The binder covers a surface made of an exposed β-strand, the long helix beside it and a few nearby loops. This surface belongs to a BPL/LPL catalytic domain-containing protein from Cryobacterium.

Target sequence: MPEFAGASAAARRLGFDPVIRLAGGRAVAYDQTCLVIDLMAPLALFDNHIAAFDAGAACFRDVLSDLGIDARVGPVPGEYCAGAHSVNARGQVKIVGLAQRAMRRSRLLTACIVLEAPDRLRPVVDAVYSAMKLDWSRESLGSVRDEGVQGSLDEVVHELVTGLQQRHAAWALPQKTIVDGVLA

Starting 64-residue minibinder: MAFVEYEVFKNLDDDDEDYVALIYRDGGVRSVSIVHVDSKELKEELRKAKSVEEILEIIKRHYR

Backbone model:
């Protein structure tokens, strides 16, 4: 608990808001160059935690590959929030971190994706990890943009959502992707 | 929670597996929520929702 308080204060001092998502993830610094994707489906869709992670990691790998990234499932040395189901580029840099929570009737998979400018995030992760007394490698953090994906961040987000809709069969999205939308 | 920019996709017709997809900002962070709709009660509540905030509250209550 004290380590969380110190990490939150450090992130806030650097102009980042610590965000805790429905998947029960740790306080992690996010900003406008990051994307959080929550996928929620019936609990029974997958036999177990690992099956859900495998399917989710494969889905994000494939969506990122469609954008031209050499995307692979697996951690890279020294990554923050290390996990077997991270999605990396070229075996060298983390692009997507995954977390999962099983609830009474549903399963939530949360993906944190660095879209661009990982240098902006590195000092924040340093400060957070120092406050938690944890080590990580600054070189392990990558971004979608650094791997050659063009366009505005909003365009990239829409491309990712489109790819998820086309490839989310393992997470049971319907083939129809067109619904009524509300833009504010 | 303040939402600056959002899109809402609802696929709630009876011919397909139902979902709601939201693209929004939460505290400046770009966010996407894709939620499988697993009951008629949830489907009816979501059809009546008029904002991202309302949709997220319905989902949070339903899936607690």
């Amino acid at each position: 608990m004290p380590e969380f308080a110190g990490a939150s204060a450090a992130a806030r001092r650097l102009g980042f808001d610590p965000v805790i998502r429905l998947a029960g993830g740790r306080a992690v610094a996010y900003d406008q160059t990051c994307l959080v994707i929550d996928l929620m489906a019936p609990l029974a869709l997958f036999d177990n935690h690992i099956a859900a992670f495998d399917a989710g990691a494969a889905c994000f790998r494939d969506v990122l590959s469609d954008l031209g990234i050499d995307a692979r499932v697996g951690p890279v040395p020294g990554e923050y929030c290390a996990g077997a189901h991270s999605v990396n580029a070229r075996g060298q840099v983390k692009i997507v971190g995954l977390a999962q929570r099983a609830m009474r009737r549903s399963r939530l998979l949360t993906a944190c994706i660095v879209l661009e400018a990982p240098d902006r995030l590195r000092p924040v992760v340093d400060a957070v990890y120092s406050a938690m007394k944890l080590d990580w490698s600054r070189e392990s953090l990558g971004s979608v943009r650094d791997e050659g994906v063009q366009g505005s961040l909003d365009e990239v987000v829409h491309e990712l959502v489109t790819g998820l809709q086309q490839r989310h069969a393992a997470w049971a999205l319907p083939q129809k992707t067109i619904v009524d939308g509300v833009l504010a | 929670m303040a939402f600056v920019e959002y899109e809402v996709f609802k696929n709630l017709d009876d011919d397909d597996e139902d979902y709601v997809a939201l693209i929004y900002r939460d505290g400046g962070v770009r966010s996407v929520s894709i939620v499988h709709v697993d009951s008629k009660e949830l489907k009816e509540e979501l059809r009546k929702a008029k904002s991202v905030e309302e949709i997220l509250e319905i989902i949070k209550r339903h899936y607690r």

The binder's third strand pairs with target V36, D38 and M40 through backbone hydrogen bonds, while its first two strands face the target helix around H158 and Q165. Every structure and outcome here is computed, not measured. Each round makes replacements in the parent sequence, the best design so far, and is compared with it.

Problem: What does V to F at position 8, in the binder's first strand, do?

Solution: Predicted affinity is about the same, so the parent stays. V8 only grazes target V179 and G181, and the larger ring remains just as peripheral. Binder F9 gains packing on target I178, but other contacts fade, including the hydrogen bond from binder Y19 to Q165.

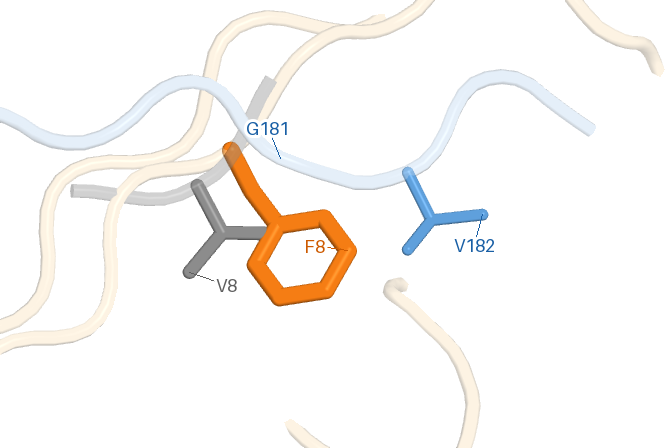
V to F at position 8 near target G181 and V182, with the old side chain gray, the new one orange and target residues blue. Each close-up shows one of several predicted models, with close polar atoms joined by dashes; the description keeps to bonds found in a majority of the models.

Problem: How does E to I at position 7, in the same strand, fare?

Solution: It scores far below the parent and is dropped. E7 lies against target H158 and hydrogen-bonds to it, whereas the variant cannot be placed with confidence. A branched, nonpolar side chain probably suits this polar spot poorly.

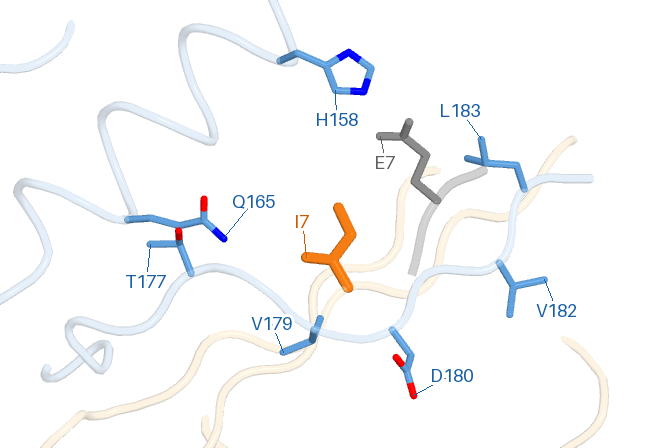
E to I at position 7, overlaid on the parent's pose, near target H158, Q165 and V179.

Problem: And E to Q at position 7?

Solution: Computed binding holds level, and E7 stays. The binder shifts, and Q7 only brushes target H158. Neither the charge nor that hydrogen bond seems essential, then, provided the side chain keeps a similar shape and polarity.

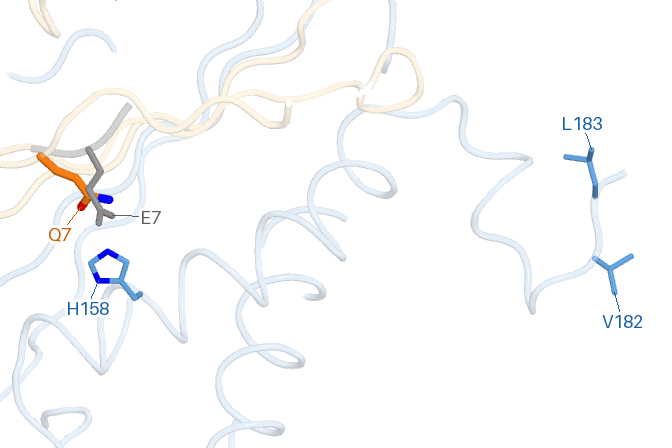
E to Q at position 7, with target H158, V182 and L183.

Problem: What follows from D to K at position 26, in the second strand, with K to Y at position 60, in the second helix?

Solution: Predicted affinity is much higher, and this becomes the parent sequence. K26 gives up the salt bridge that D26 made with target R21. Where K60 hardly reached target L22, Y60 rests on M40, a good nonpolar partner for a ring. The binder also shifts, bringing its Y63 onto target P42 and its E5 away from the like charge of D154. Either replacement could be responsible.

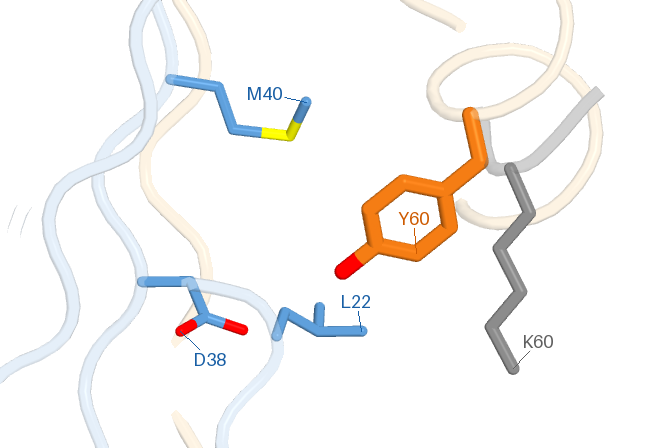
K to Y at position 60, with target L22, D38 and M40.

Problem: What about M to D at position 1, Y to Q at position 19 and V to E at position 32?

Solution: Together they are predicted to destabilize the complex severely, and none is kept. No reliable pose emerges. In the parent, M1 has no lasting contact, Y19 lies on target Q165 and H168, and V32 nestles against I37 and V161. Burying a charge at position 32 is a plausible cause, though it is not tested alone.

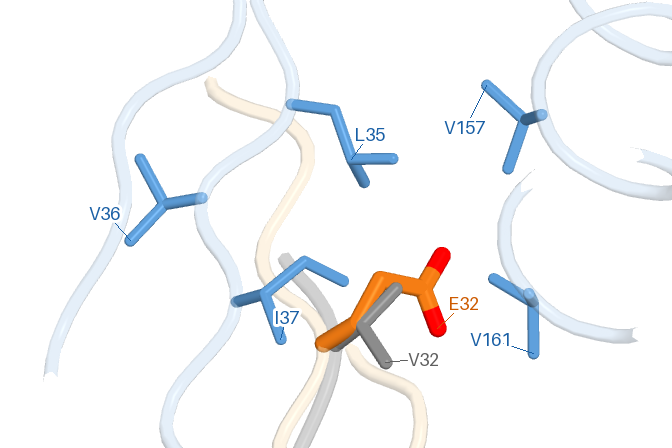
V to E at position 32, with target I37, V157 and V161.

Problem: How does the binder take E to K at position 7, Y to L at position 19 and S to A at position 31?

Solution: Computed binding goes down sharply, so the parent stands. K7 loses the hydrogen bond to target H158, although binder E5 picks one up. L19 no longer holds Q165 and H168, and A31 is as marginal as S31. The changes along the target helix look the likelier culprits.

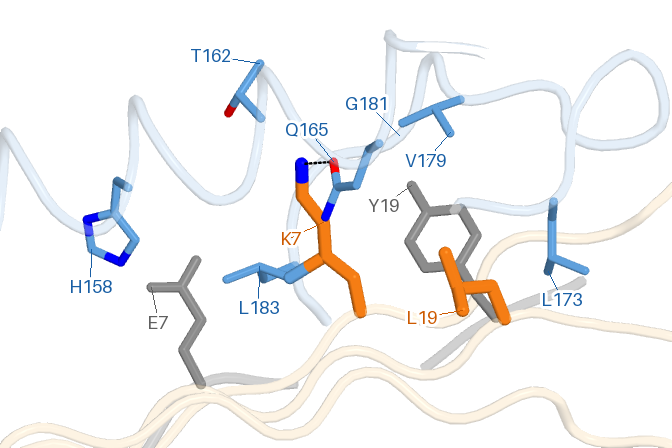
Y to L at position 19 and E to K at position 7, with target H158, T162 and Q165.

Problem: What comes of F to E at position 3, E to D at position 7 and I to V at position 59?

Solution: The variant scores well below the parent and is discarded. Position 3 stays clear of the target, and position 59 still just skims M40. The shorter D7 leaves target H158 for V182 and A184, and the shifted binder loses packing on H158, L164 and H168. Charge alone may not be enough at position 7, though the other replacements cloud that reading.

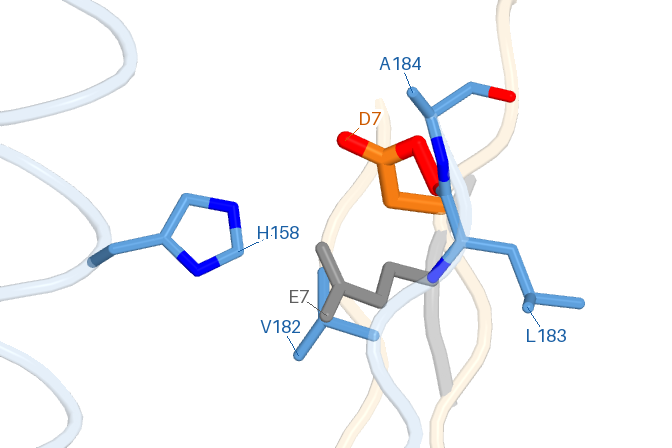
E to D at position 7, with target H158, V182 and A184.

Problem: What happens with V to E at position 29, in the third strand, and Y to I at position 60?

Solution: Predicted affinity is far lower, and both are left behind. The binder has no dependable placement. V29 sits against target Y30 and D31, where a new acid could be repelled, while I60 removes the ring that covers M40. Their effects cannot be separated.

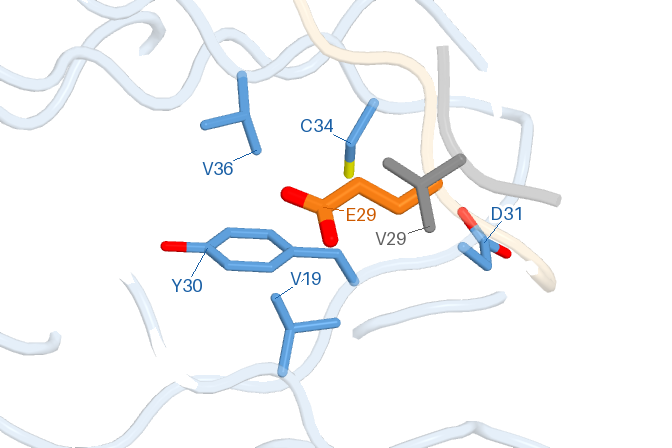
V to E at position 29, with target Y30, D31 and C34.

Problem: How do E to S at position 17, G to P at position 27 and V to M at position 29 turn out?

Solution: Computed binding falls steeply, leaving the parent in place. Again the pose is uncertain. Binder E17 has no stable contact to lose here, but proline could strain the loop at G27, and methionine could crowd target Y30 and D31.

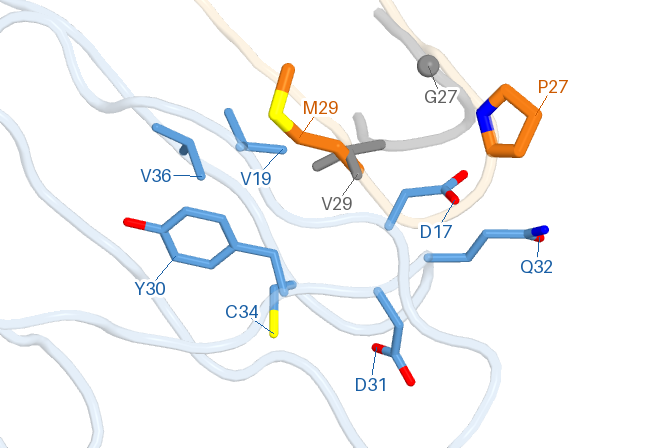
V to M at position 29 and G to P at position 27, with target D17, Y30 and D31.

Problem: What is the effect of H to F at position 62, in the second helix?

Solution: It is predicted to stabilize the complex and is carried forward. H62 makes a backbone hydrogen bond with target R105, which F62 only grazes. Binder R64 now bonds to the R105 backbone, Y63 adds packing on A41, and Y19 bonds to Q165. The benefit seems indirect, perhaps through better seating of the binder's tail.

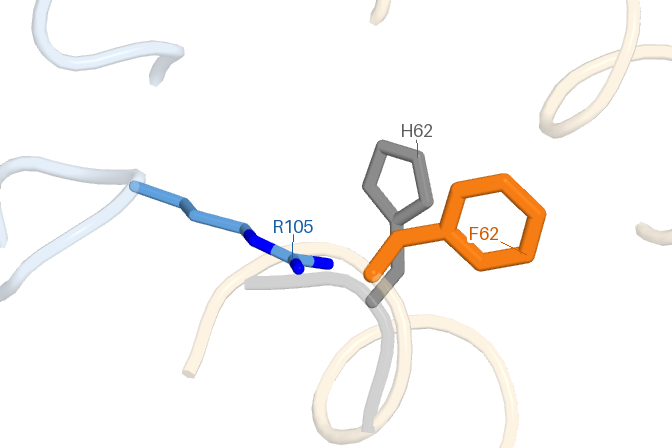
H to F at position 62 beside target R105.

Problem: What do Y to E at position 19 and H to F at position 36, in the third strand, bring?

Solution: The pair scores far below the parent and is not retained. E19 abandons target Q165 and H168 for a hydrogen bond to the A169 backbone. F36 preserves the strand pairing with M40 but loses the packing H36 had on L45 and A172. Both may loosen the hold on the end of the target helix.

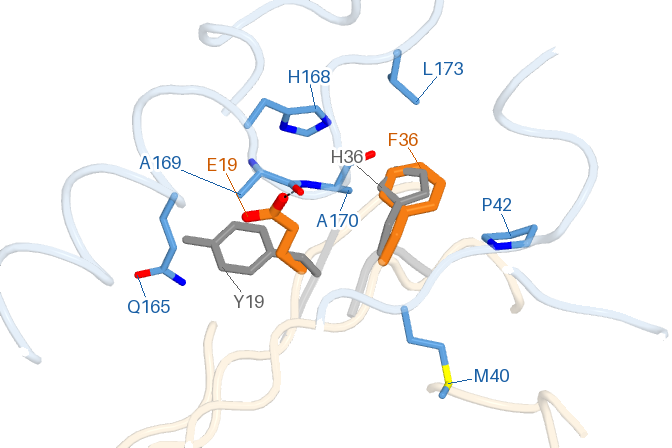
H to F at position 36 and Y to E at position 19, with target P42, Q165, H168 and A169.

Problem: Does E to D at position 17, in a binder loop, matter?

Solution: Predicted affinity is essentially unchanged, and E17 remains. In this parent it reaches target A169 and L173, while the shorter D17 meets only L173. The A169 contact appears dispensable.

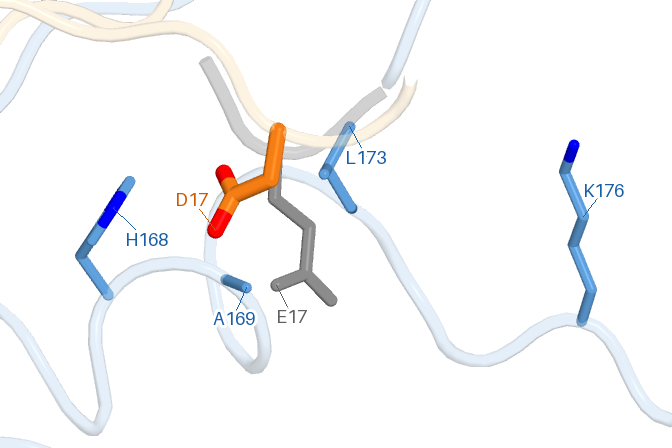
E to D at position 17, with target A169 and L173.

Problem: What results from Y to E at position 6, Y to H at position 19 and R to L at position 64?

Solution: Computed binding goes up, and all three enter the parent sequence. Position 6 has no persistent target contact before or after. H19, another polar ring, preserves the hydrogen bond to target Q165 and the packing on Q165 and H168. L64 trades a backbone bond with R105 for nonpolar contact with M103. Binder A21 also settles on Q165 and H36 bonds to H168, possibly because the smaller ring allows a closer approach.

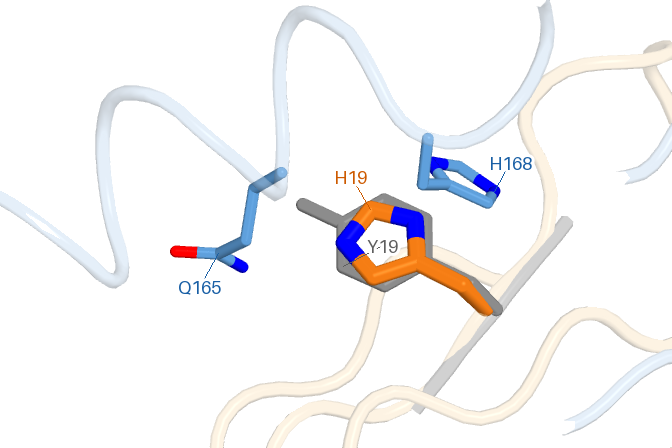
Y to H at position 19, with target Q165 and H168.

Problem: How about D to E at position 16 and D to I at position 38, both in binder loops?

Solution: The variant scores level with the parent, which stays. E16 has a lighter touch on target L173 than D16, while I38 adds L45 to the existing contact with P42. These changes may cancel, or both may be unimportant.

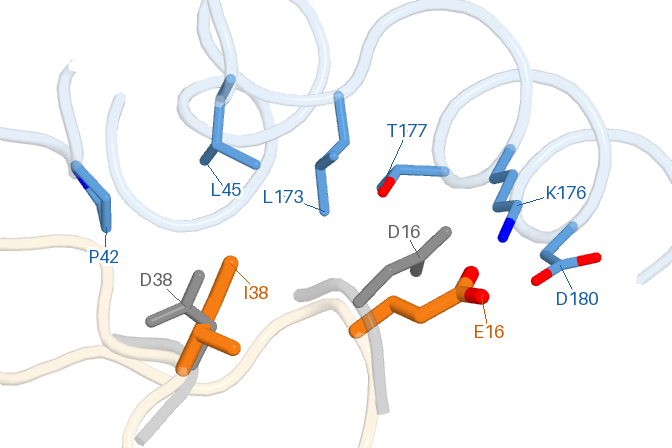
D to E at position 16 and D to I at position 38, with target P42, L45 and L173.

Problem: What does L to F at position 56, in the second helix, change?

Solution: Computed binding hardly moves, and L56 is retained. Neither side chain engages the target consistently. Elsewhere, binder I34 exchanges target H168 for W171 and some other packing lapses, with no evident net effect.

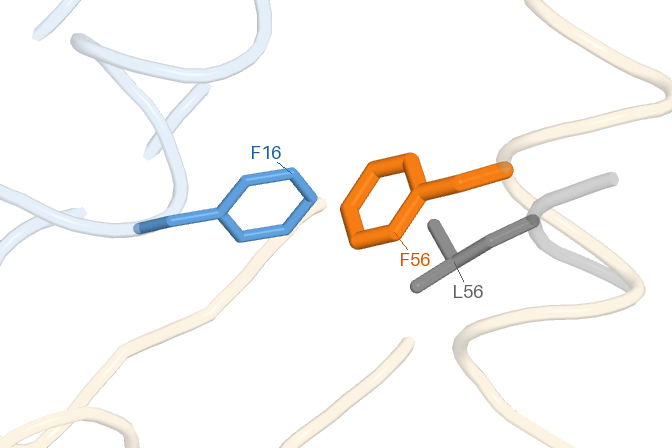
L to F at position 56, with target F16.

Problem: What if position 64 goes from L back to R?

Solution: Predicted affinity is much the same, so L64 stays. R64 only skirts target M103, R104 and R105, giving up the leucine's packing on M103. This suggests that the earlier three-replacement gain owes more to position 6 or 19.

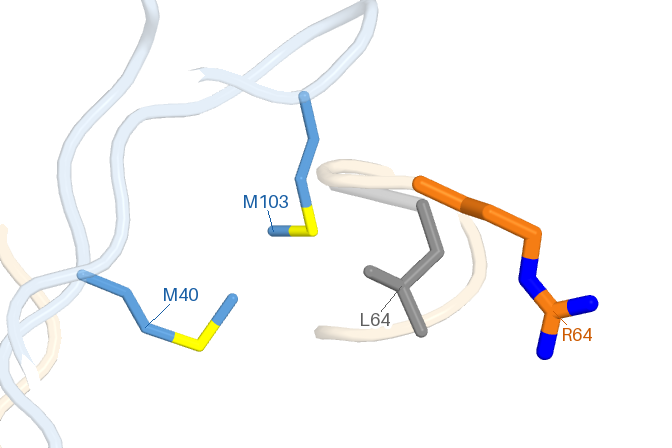
L to R at position 64, with target M40 and M103.

Problem: How does R to I at position 30, in the third strand, compare?

Solution: It scores about even with the parent and is not adopted. I30 loses the salt bridge to target D154, the hydrogen bond to the Q32 backbone and the packing on L153. It keeps the V36 backbone pairing and lies against L35 and V157, so nonpolar contact may make up the difference.

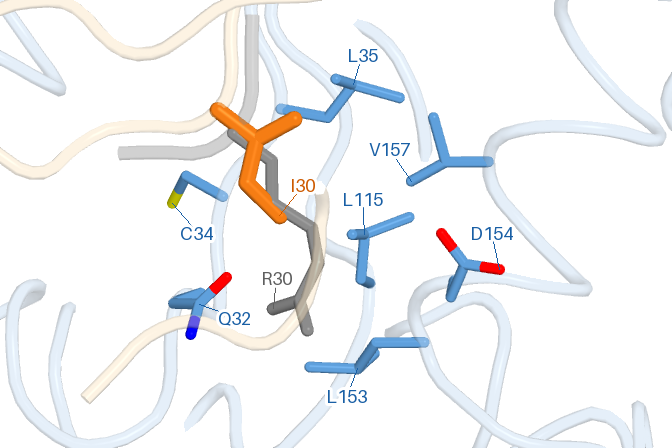
R to I at position 30, with target L35, D154 and V157.

The best design comes from round 13, and its predicted affinity is far higher than the starting design's. It carries E6, H19, K26, Y60, F62 and L64.

Final sequence: MAFVEEEVFKNLDDDDEDHVALIYRKGGVRSVSIVHVDSKELKEELRKAKSVEEILEIIYRFYL

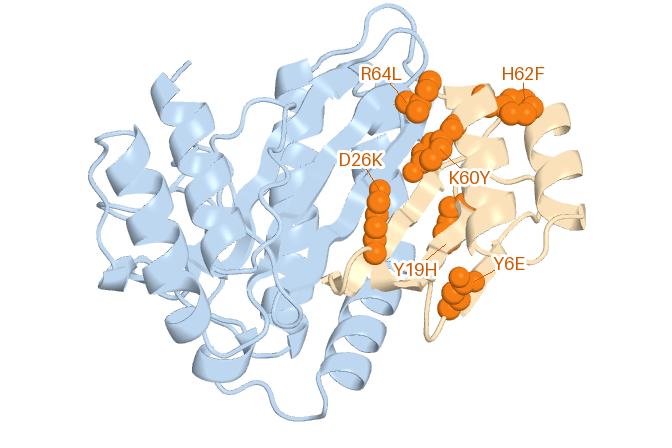
The final complex, with the target pale blue, the binder pale orange and side chains that differ from the start as orange spheres.

The predictions favor a binder whose positions 30, 32, 34 and 36 pair with the target strand at V36, D38 and M40. Nonpolar V32 and I34 fill the space toward the target helix, H36 meets P42 and H168, and position 30 accepts R or I. Along that helix, they favor E or Q at position 7 near H158, and a polar ring, H or Y, at position 19 against Q165 and H168.

Around target M40, P42 and R105, they favor a binder helix with Y63 at the interface and F at position 62. Y60 with K26 is also favored, although Y60 is not among the final model's main contacts.

The clearest thing to avoid is I at position 7. More tentatively, since these appear only in combinations, the predictions disfavor K or D at 7, Q, L or E at 19, P at 27, E or M at 29, E at 32, F at 36 and I at 60. The replacements tried at binder positions 8, 16, 38 and 56 bring no predicted gain.